# Mutations in an antibody Fv modelled against a Frigoribacterium OB domain

The surface covered by the binder consists mostly of β-strands, bordered by the N-terminal segment, a loop and a short stretch of helix. It belongs to the target, an OB domain-containing protein from Frigoribacterium, and mixes aromatic, aliphatic and charged side chains. The binder is an antibody Fv of 226 residues.

Target sequence: MKNTITTITGTVTTVPTLTTARLVEFVVVDDRGAEFAVRAWSDVVTDAVRVGSTVTVSGTEGWVIPGRSWRREPSRTIVQAYSVDAEALLLAA

Starting design: VH: EVQLVESGGGLVQPGGSLRLSCAASGFTISNHWMDWVRQAPGKGLEWVADVLPKTGTTIYNQRFKGRFTLSVDRSKNTLYLQMNSLRAEDTAVYYCARISRPVFEMAYWGQGTLVTVSS VL: DIQMTQSPSSLSASVGDRVTITCKASQDVYGGLAWYQQKPGKAPKLLIYSGYNLATGVPSRFSGSGSGTDFTLTISSLQPEDFATYYCQQSESDPWTFGQGTKVEIK

Co-folded model of the target and the binder:
Amino acid sequence: MKNTITTITGTVTTVPTLTTARLVEFVVVDDRGAEFAVRAWSDVVTDAVRVGSTVTVSGTEGWVIPGRSWRREPSRTIVQAYSVDAEALLLAA
Amino acid sequence: EVQLVESGGGLVQPGGSLRLSCAASGFTISNHWMDWVRQAPGKGLEWVADVLPKTGTTIYNQRFKGRFTLSVDRSKNTLYLQMNSLRAEDTAVYYCARISRPVFEMAYWGQGTLVTVSS
Amino acid sequence: DIQMTQSPSSLSASVGDRVTITCKASQDVYGGLAWYQQKPGKAPKLLIYSGYNLATGVPSRFSGSGSGTDFTLTISSLQPEDFATYYCQQSESDPWTFGQGTKVEIK
């Protein structure tokens, strides 16, 4: 298996939630409807990152959380993010 | 070159105190989560605490409940672990480690410093 | 706390053998799992992060796999330098916790 550095752009669809003092979790849905479970360290997630924000996320892509069709839950790719940029990174990219 | 050098270990009696140091070189610790991990002789690894010096955010393993305190001297690029009310079960090699991006795990480790707590 | 249980606690193997070490978490860690190698008198060395990603400089004979609560470290062809103790570690929830270790010894 090889490490995959991934940059994704999409809309934040769940409230960013601290699971620890260091880890914030939220879902980003890209233009194709793919869902990414973003796990970002709290120091890179600003108050601009909230439901409805357009963000660009850079991180390592890896684990897939399988969807549960009996709960109507889509599969989600985990991204371990080292960078989360709202609006400003879209203009710079 | 990234280097972490622990010091300050030694013999101490139960109930005593000891301050460990982790001197960092090749990078500025302010921007990195810095960790302490310990290993009792012949035993496995146990996470103690970490800190992001830039913000002062500190997370402790509650097992050490109030006995251990992290601090940072950013001007000396040095991380400290203050250990109080030491017990025999605190006898271990104490490692300093750095988390690196894009890796979210402890990618850089010091050589460790031995703390022995005995009567 | 999330408890990490490794199997086996120790094993004996010959150079060239395929070695498999398992790690079971007491609850889902969603790929927040690392593997470390430790030789006597040395600090641990990161091998695998985020479940299956090789750390820089780690030989391709090492691989990580698994899902949810059950994870595996595989060495496809054991080399003399691979005789060491291996630890898994979860980074999903504080406190971070390690497995008890698996000692790989020469047969």

All structures and outcomes here are computed by structure prediction, and none is measured in an assay. Numbering is sequential along each chain, rather than following an antibody scheme. Each mutant is made from, and compared with, the best design so far. Initially this is the starting design, whose placement on the target is too uncertain for contacts to be assigned.

## 1. Heavy-chain I59G and light-chain D94Q

In comparison to the starting design, the binder carrying heavy-chain I59G and light-chain D94Q shows a predicted loss of affinity. The first mutation removes a branched hydrophobic side chain from CDR-H2, and the second removes a negative charge from CDR-L3. Neither design has a reliable binding geometry, so contacts cannot explain the loss. The pair is dropped.

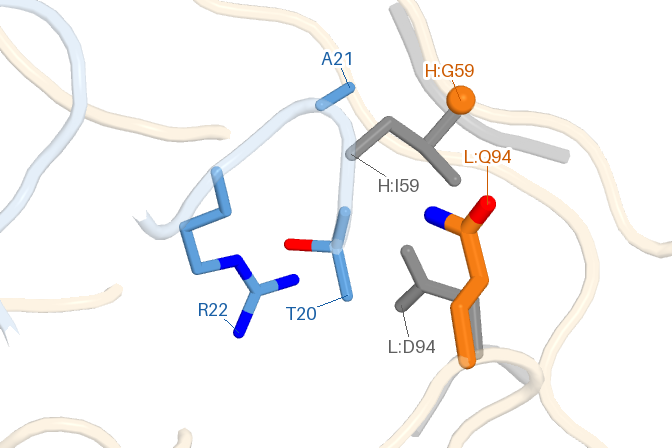
Light-chain D94Q and heavy-chain I59G with target Thr20, Ala21 and Arg22; in all close-ups the old side chain is gray, the new one orange and the target's residues blue. Here and below, any dashes link polar atoms that lie close in one sampled model; the text goes by what most predictions agree on, which may be fewer bonds.

## 2. Light-chain N53T and D94S

The computed effect of light-chain N53T with D94S is unfavorable for binding. An amide in CDR-L2 and a carboxylate in CDR-L3 both give way to small hydroxyl-bearing side chains, and placement remains uncertain. Both mutants so far lose the charge of light-chain Asp94, which may matter, but each also carries a second mutation. Neither substitution is kept.

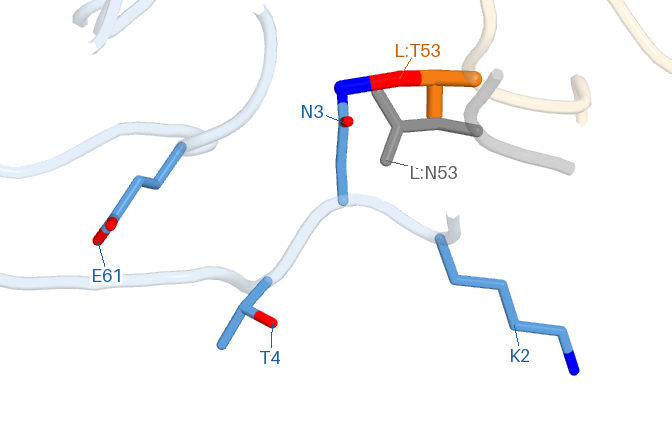
Light-chain N53T with target Lys2, Asn3, Thr4 and Glu61.

## 3. Light-chain Y49L and G51I

Light-chain Y49L with G51I leaves the predicted hold on the target looser. Framework position 49 loses its aromatic ring, while CDR-L2 position 51 gains bulk and loses the backbone freedom of glycine. Either could disturb the loop, although there are no dependable contacts to show this. Both are discarded.

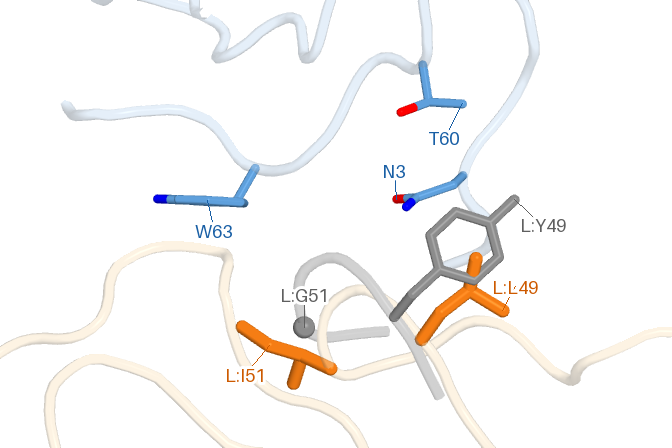
Light-chain Y49L and G51I with target Asn3, Thr60 and Trp63.

## 4. Heavy-chain F104A

As a variant of the starting design, heavy-chain F104A is predicted to be a weaker binder. This single mutation cuts a CDR-H3 aromatic side chain back to a methyl group. The model does not settle on a binding mode, but the result suggests that the ring supplies useful hydrophobic surface or supports the loop. Heavy-chain Phe104 stays.

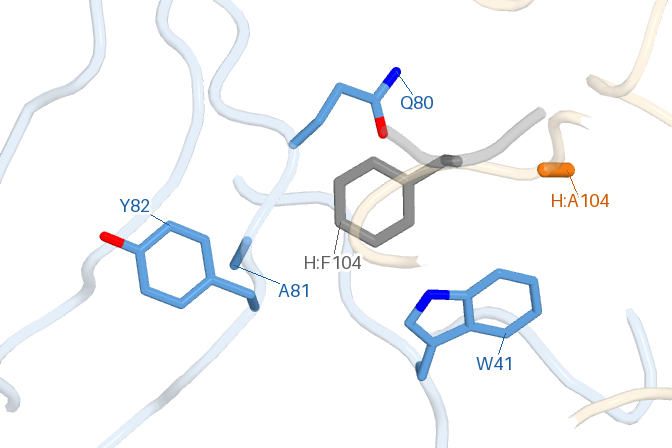
Heavy-chain F104A with target Trp41, Gln80, Ala81 and Tyr82.

## 5. Heavy-chain R101P and light-chain W96R

With heavy-chain R101P and light-chain W96R, predicted affinity decreases. Proline removes both a positive charge and a backbone hydrogen-bond donor from CDR-H3, and arginine replaces a large aromatic ring in CDR-L3 with a charge. The complex is again poorly defined, and the two effects cannot be separated. The starting design remains the best design so far.

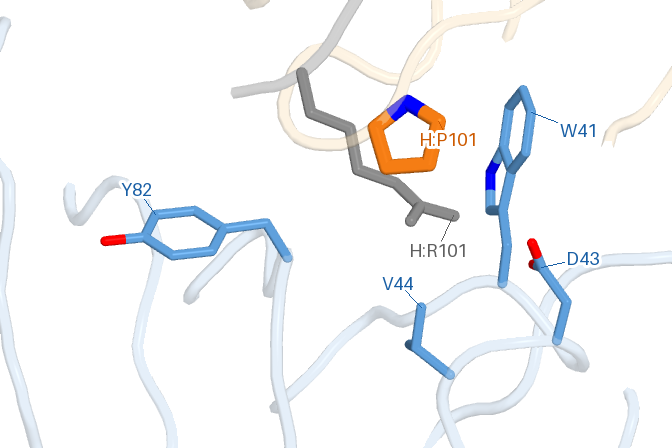
Heavy-chain R101P with target Trp41, Asp43, Val44 and Tyr82.

## 6. Light-chain L54T and E92Q

The binder carrying light-chain L54T and E92Q shows essentially no change in predicted affinity. CDR-L2 becomes more polar, and CDR-L3 loses a charge while keeping a side chain of similar shape. Because neither design is placed with confidence, the tie says little about what these positions contribute. The mutations are not carried forward.

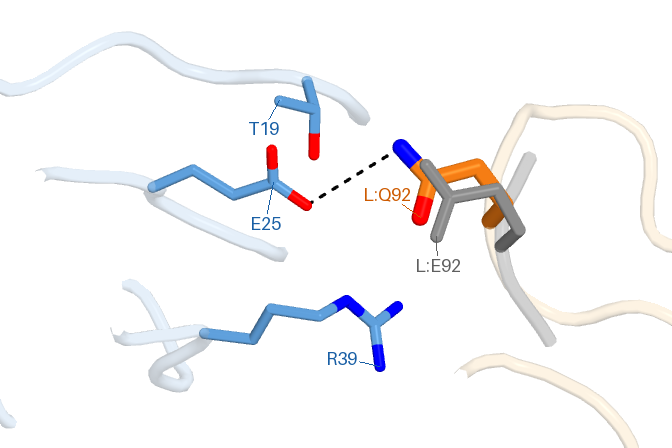
Light-chain E92Q with target Thr19, Glu25 and Arg39.

## 7. Heavy-chain W33Q

Heavy-chain W33Q is computed to be unfavorable for binding. Glutamine can form hydrogen bonds, but it lacks the broad, flat face of the tryptophan it replaces in CDR-H1. Losing that face is a plausible cause, though no contacts can be assigned to confirm it. Heavy-chain Trp33 is retained.

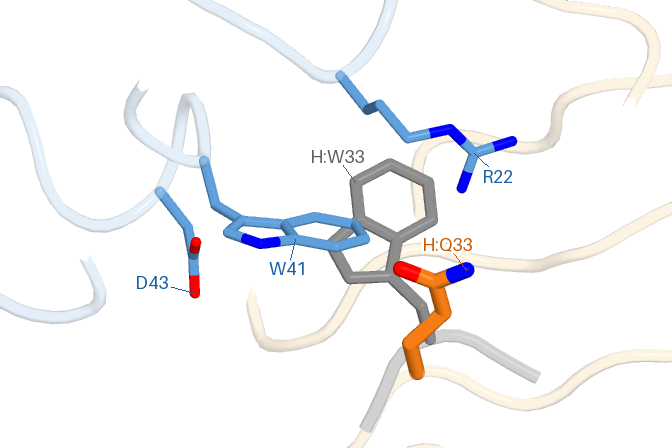
Heavy-chain W33Q with target Arg22, Trp41 and Asp43.

## 8. Light-chain A55H

Light-chain A55H leaves the modelled hold on the target tighter. The new CDR-L2 histidine makes no persistent contact with the target, so contacts do not explain the gain. An indirect effect on neighboring loops is possible. This mutant becomes the best design so far, and its interface is defined well enough to follow individual contacts.

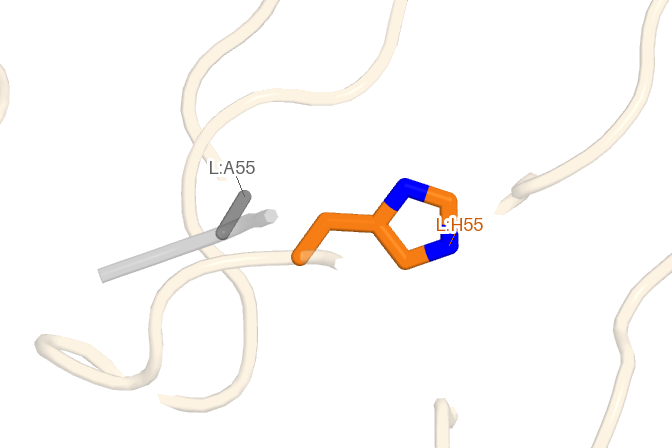
Light-chain A55H, with no target residue close enough to be drawn.

## 9. Heavy-chain I99V and P102I

The mutant with heavy-chain I99V and P102I is predicted to be a much stronger binder than the best design so far. Both positions lie in CDR-H3. Val99 rests against target Trp41, as Ile99 does, and Ile102 keeps the proline's contact with target Tyr82 but not that with target Ile5.

Nearby, heavy-chain Arg101 gives up its contact with target Tyr82 and gains a backbone hydrogen bond to target Trp41. Heavy-chain Lys54 meets target Asp43 and forms a salt bridge, while light-chain Trp96 loses contact with target Trp41. Releasing the proline constraint and trimming position 99 may let the loop seat differently, but neither mutation can be credited alone. Both are carried forward.

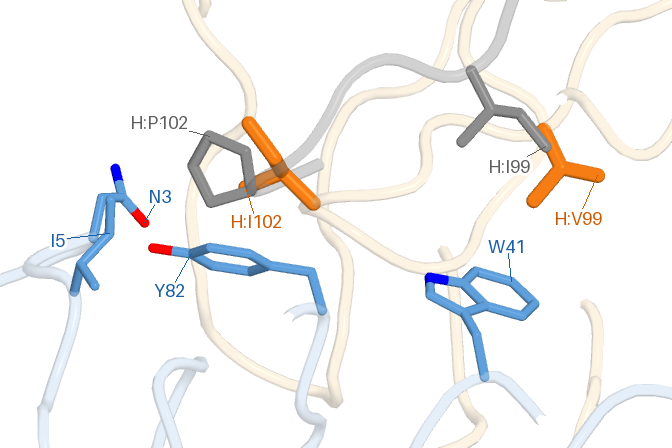
Heavy-chain P102I and I99V with target Asn3, Ile5, Trp41 and Tyr82.

## 10. Light-chain Y30F

With light-chain Y30F, predicted affinity roughly matches that of the best design so far. In CDR-L1, Tyr30 makes a backbone hydrogen bond to target Arg39 and lies against target Ile78. Phe30, which lacks only the hydroxyl, merely grazes target Arg39, Trp63, Ile65 and Ile78. The tyrosine's contacts therefore appear to contribute little on balance. The mutation is not adopted.

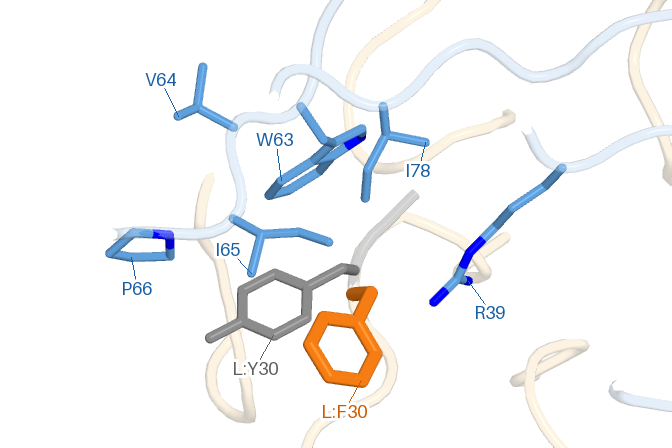
Light-chain Y30F with target Arg39, Trp63, Val64, Ile65, Pro66 and Ile78.

## 11. Light-chain Y52R and W96Y

The binder carrying light-chain Y52R and W96Y shows no clear change in computed affinity. In CDR-L2, Tyr52 covers target Gly62 and Trp63; Arg52 keeps the tryptophan contact and hydrogen-bonds to the glycine backbone. In CDR-L3, Tyr96 preserves the contact of Trp96 with target Arg22 and also touches and hydrogen-bonds to target Thr20.

Target Arg22 loses its salt bridge to light-chain Asp94 and gains one to heavy-chain Asp35. These exchanges may offset one another, and the pair is set aside.

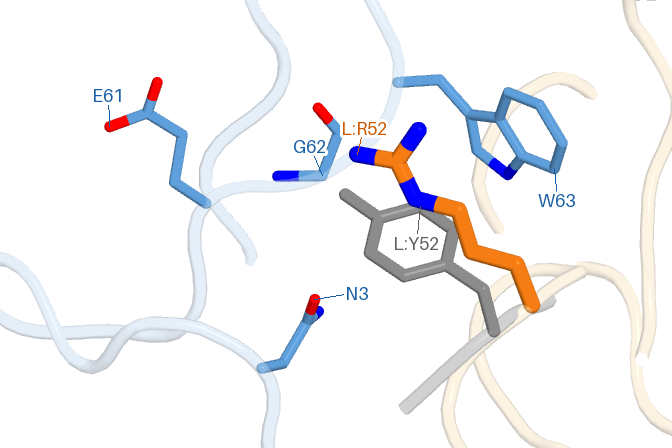
Light-chain Y52R with target Asn3, Glu61, Gly62 and Trp63.

## 12. Light-chain Y30E

The predicted effect of light-chain Y30E is neutral for binding. Glutamate forms a salt bridge with target Arg39, replacing the tyrosine's backbone hydrogen bond and its contact with target Ile78. Light-chain Tyr49 gains a contact with target Thr60, and heavy-chain Leu52 loses one with target Asp43. Since tyrosine, phenylalanine and glutamate fare alike, light-chain position 30 seems permissive. Tyrosine remains.

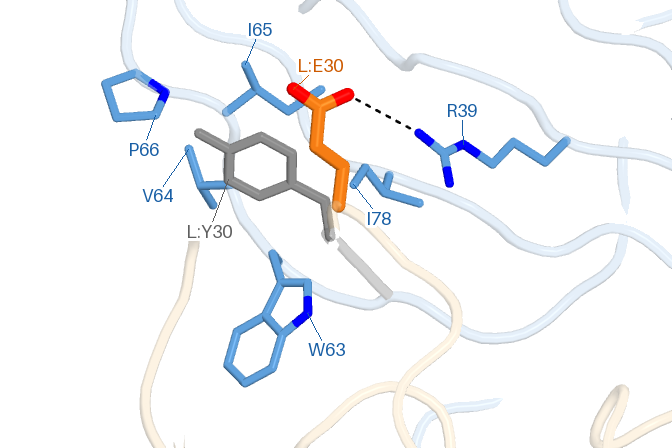
Light-chain Y30E with target Arg39, Trp63, Val64, Ile65, Pro66 and Ile78.

## 13. Heavy-chain I59M and I102T

Heavy-chain I59M with I102T leaves the predicted hold on the target about as it was. In CDR-H2, Ile59 touches target Ala21 and Arg22, whereas Met59 touches only the alanine; heavy-chain Asp50 gains a contact with the arginine. Thr102, β-branched like isoleucine, still meets target Tyr82, which suggests that a smaller, more polar side chain fits there. Neither mutation is kept.

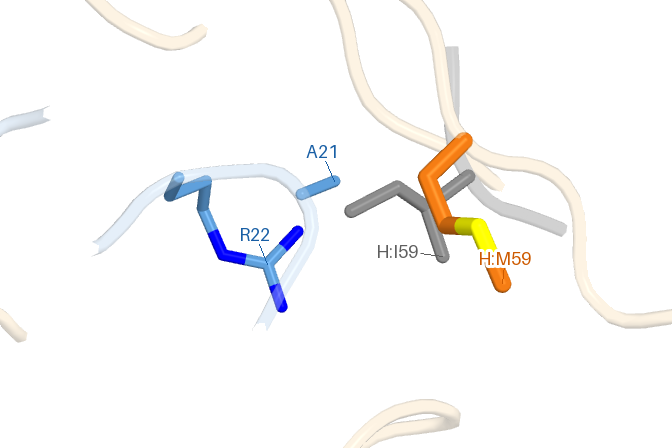
Heavy-chain I59M with target Ala21 and Arg22.

## 14. Heavy-chain V99I and light-chain W96L

The mutant with heavy-chain V99I and light-chain W96L is modelled as an about equally effective binder. The restored isoleucine stays against target Trp41, and the leucine keeps the tryptophan's contact with target Arg22. Heavy-chain Phe104 gains a contact with target Tyr82, as does light-chain Asp94 with target Thr20. The tie hints that valine is not essential to the gain in mutant 9, although W96L could mask a cost. The best design so far is unchanged.

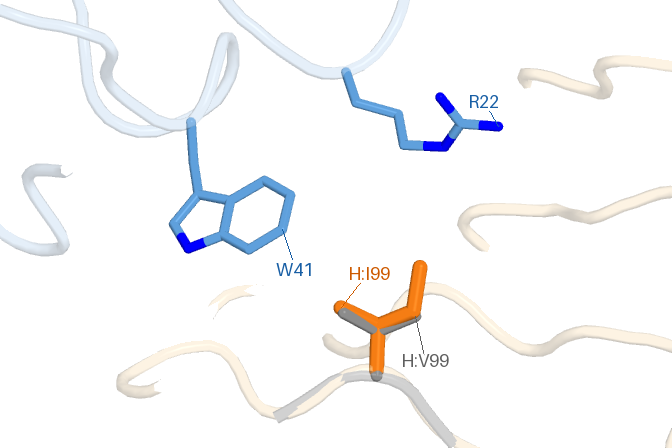
Heavy-chain V99I with target Arg22 and Trp41.

## 15. Heavy-chain L52F and light-chain Y52F

With heavy-chain L52F and light-chain Y52F, predicted affinity increases. Each phenylalanine keeps its predecessor's partners: target Asp43 for CDR-H2, and target Gly62 and Trp63 for CDR-L2.

Target Trp63 gains a contact with light-chain Leu33 and a hydrogen bond with the backbone of light-chain Gly66, and light-chain Tyr49 reaches target Thr60. Heavy-chain Lys54 loses its contact and salt bridge with target Asp43. Closer enclosure of target Trp63 may outweigh that loss, but the two mutations are not tested separately. Both are kept.

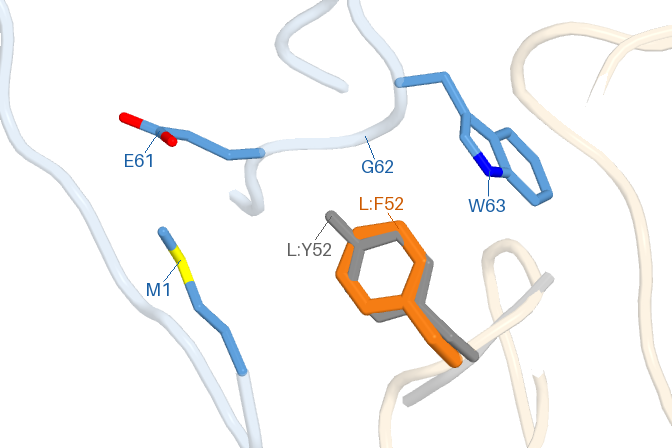
Light-chain Y52F with target Met1, Glu61, Gly62 and Trp63.

## The final design and what the target favors

Mutant 15 is the best design overall, with a confidently modelled interface and far better predicted binding than the starting design. It carries heavy-chain L52F, I99V and P102I and light-chain Y52F and A55H.

Final design: VH: EVQLVESGGGLVQPGGSLRLSCAASGFTISNHWMDWVRQAPGKGLEWVADVFPKTGTTIYNQRFKGRFTLSVDRSKNTLYLQMNSLRAEDTAVYYCARVSRIVFEMAYWGQGTLVTVSS VL: DIQMTQSPSSLSASVGDRVTITCKASQDVYGGLAWYQQKPGKAPKLLIYSGFNLHTGVPSRFSGSGSGTDFTLTISSLQPEDFATYYCQQSESDPWTFGQGTKVEIK

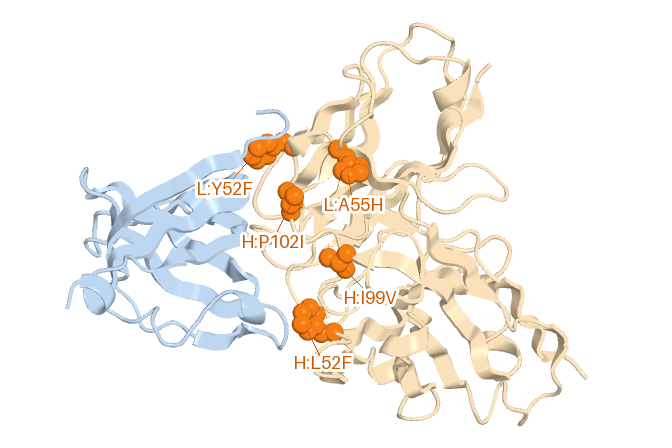
The whole final complex, with the target in pale blue, the binder in pale orange and side chains that differ from the start as orange spheres.

The predictions favor hydrophobic cover for the target's aromatic residues. Target Trp41 is surrounded by heavy-chain Trp33, Val99, Arg101 and Phe104, with Phe104 also reaching target Leu23, Gln80 and Ala81. Heavy-chain Ile102 meets target Tyr82. Target Trp63 is held by light-chain Leu33 and Phe52 and framework residues Gly66, Ser67 and Phe71.

Around these patches, the models favor complementary charges. Target Arg22 pairs with heavy-chain Asp50 and light-chain Asp94, target Arg39 with light-chain Glu92, and target Asp43 with heavy-chain Arg101. No mutant establishes the value of any one salt bridge, and adding one at light-chain position 30 brings no predicted gain.

The favored CDR-H3 has β-branched residues at positions 99 and 102, and histidine is preferred to alanine at light-chain position 55 despite making no lasting contact. The predictions argue most directly against replacing the rings of heavy-chain Trp33 and Phe104 with polar or small side chains. More tentatively, because the evidence comes from paired mutations in poorly defined complexes, they disfavor neutralizing light-chain Asp94, placing proline at heavy-chain position 101 or adding bulk at light-chain position 51.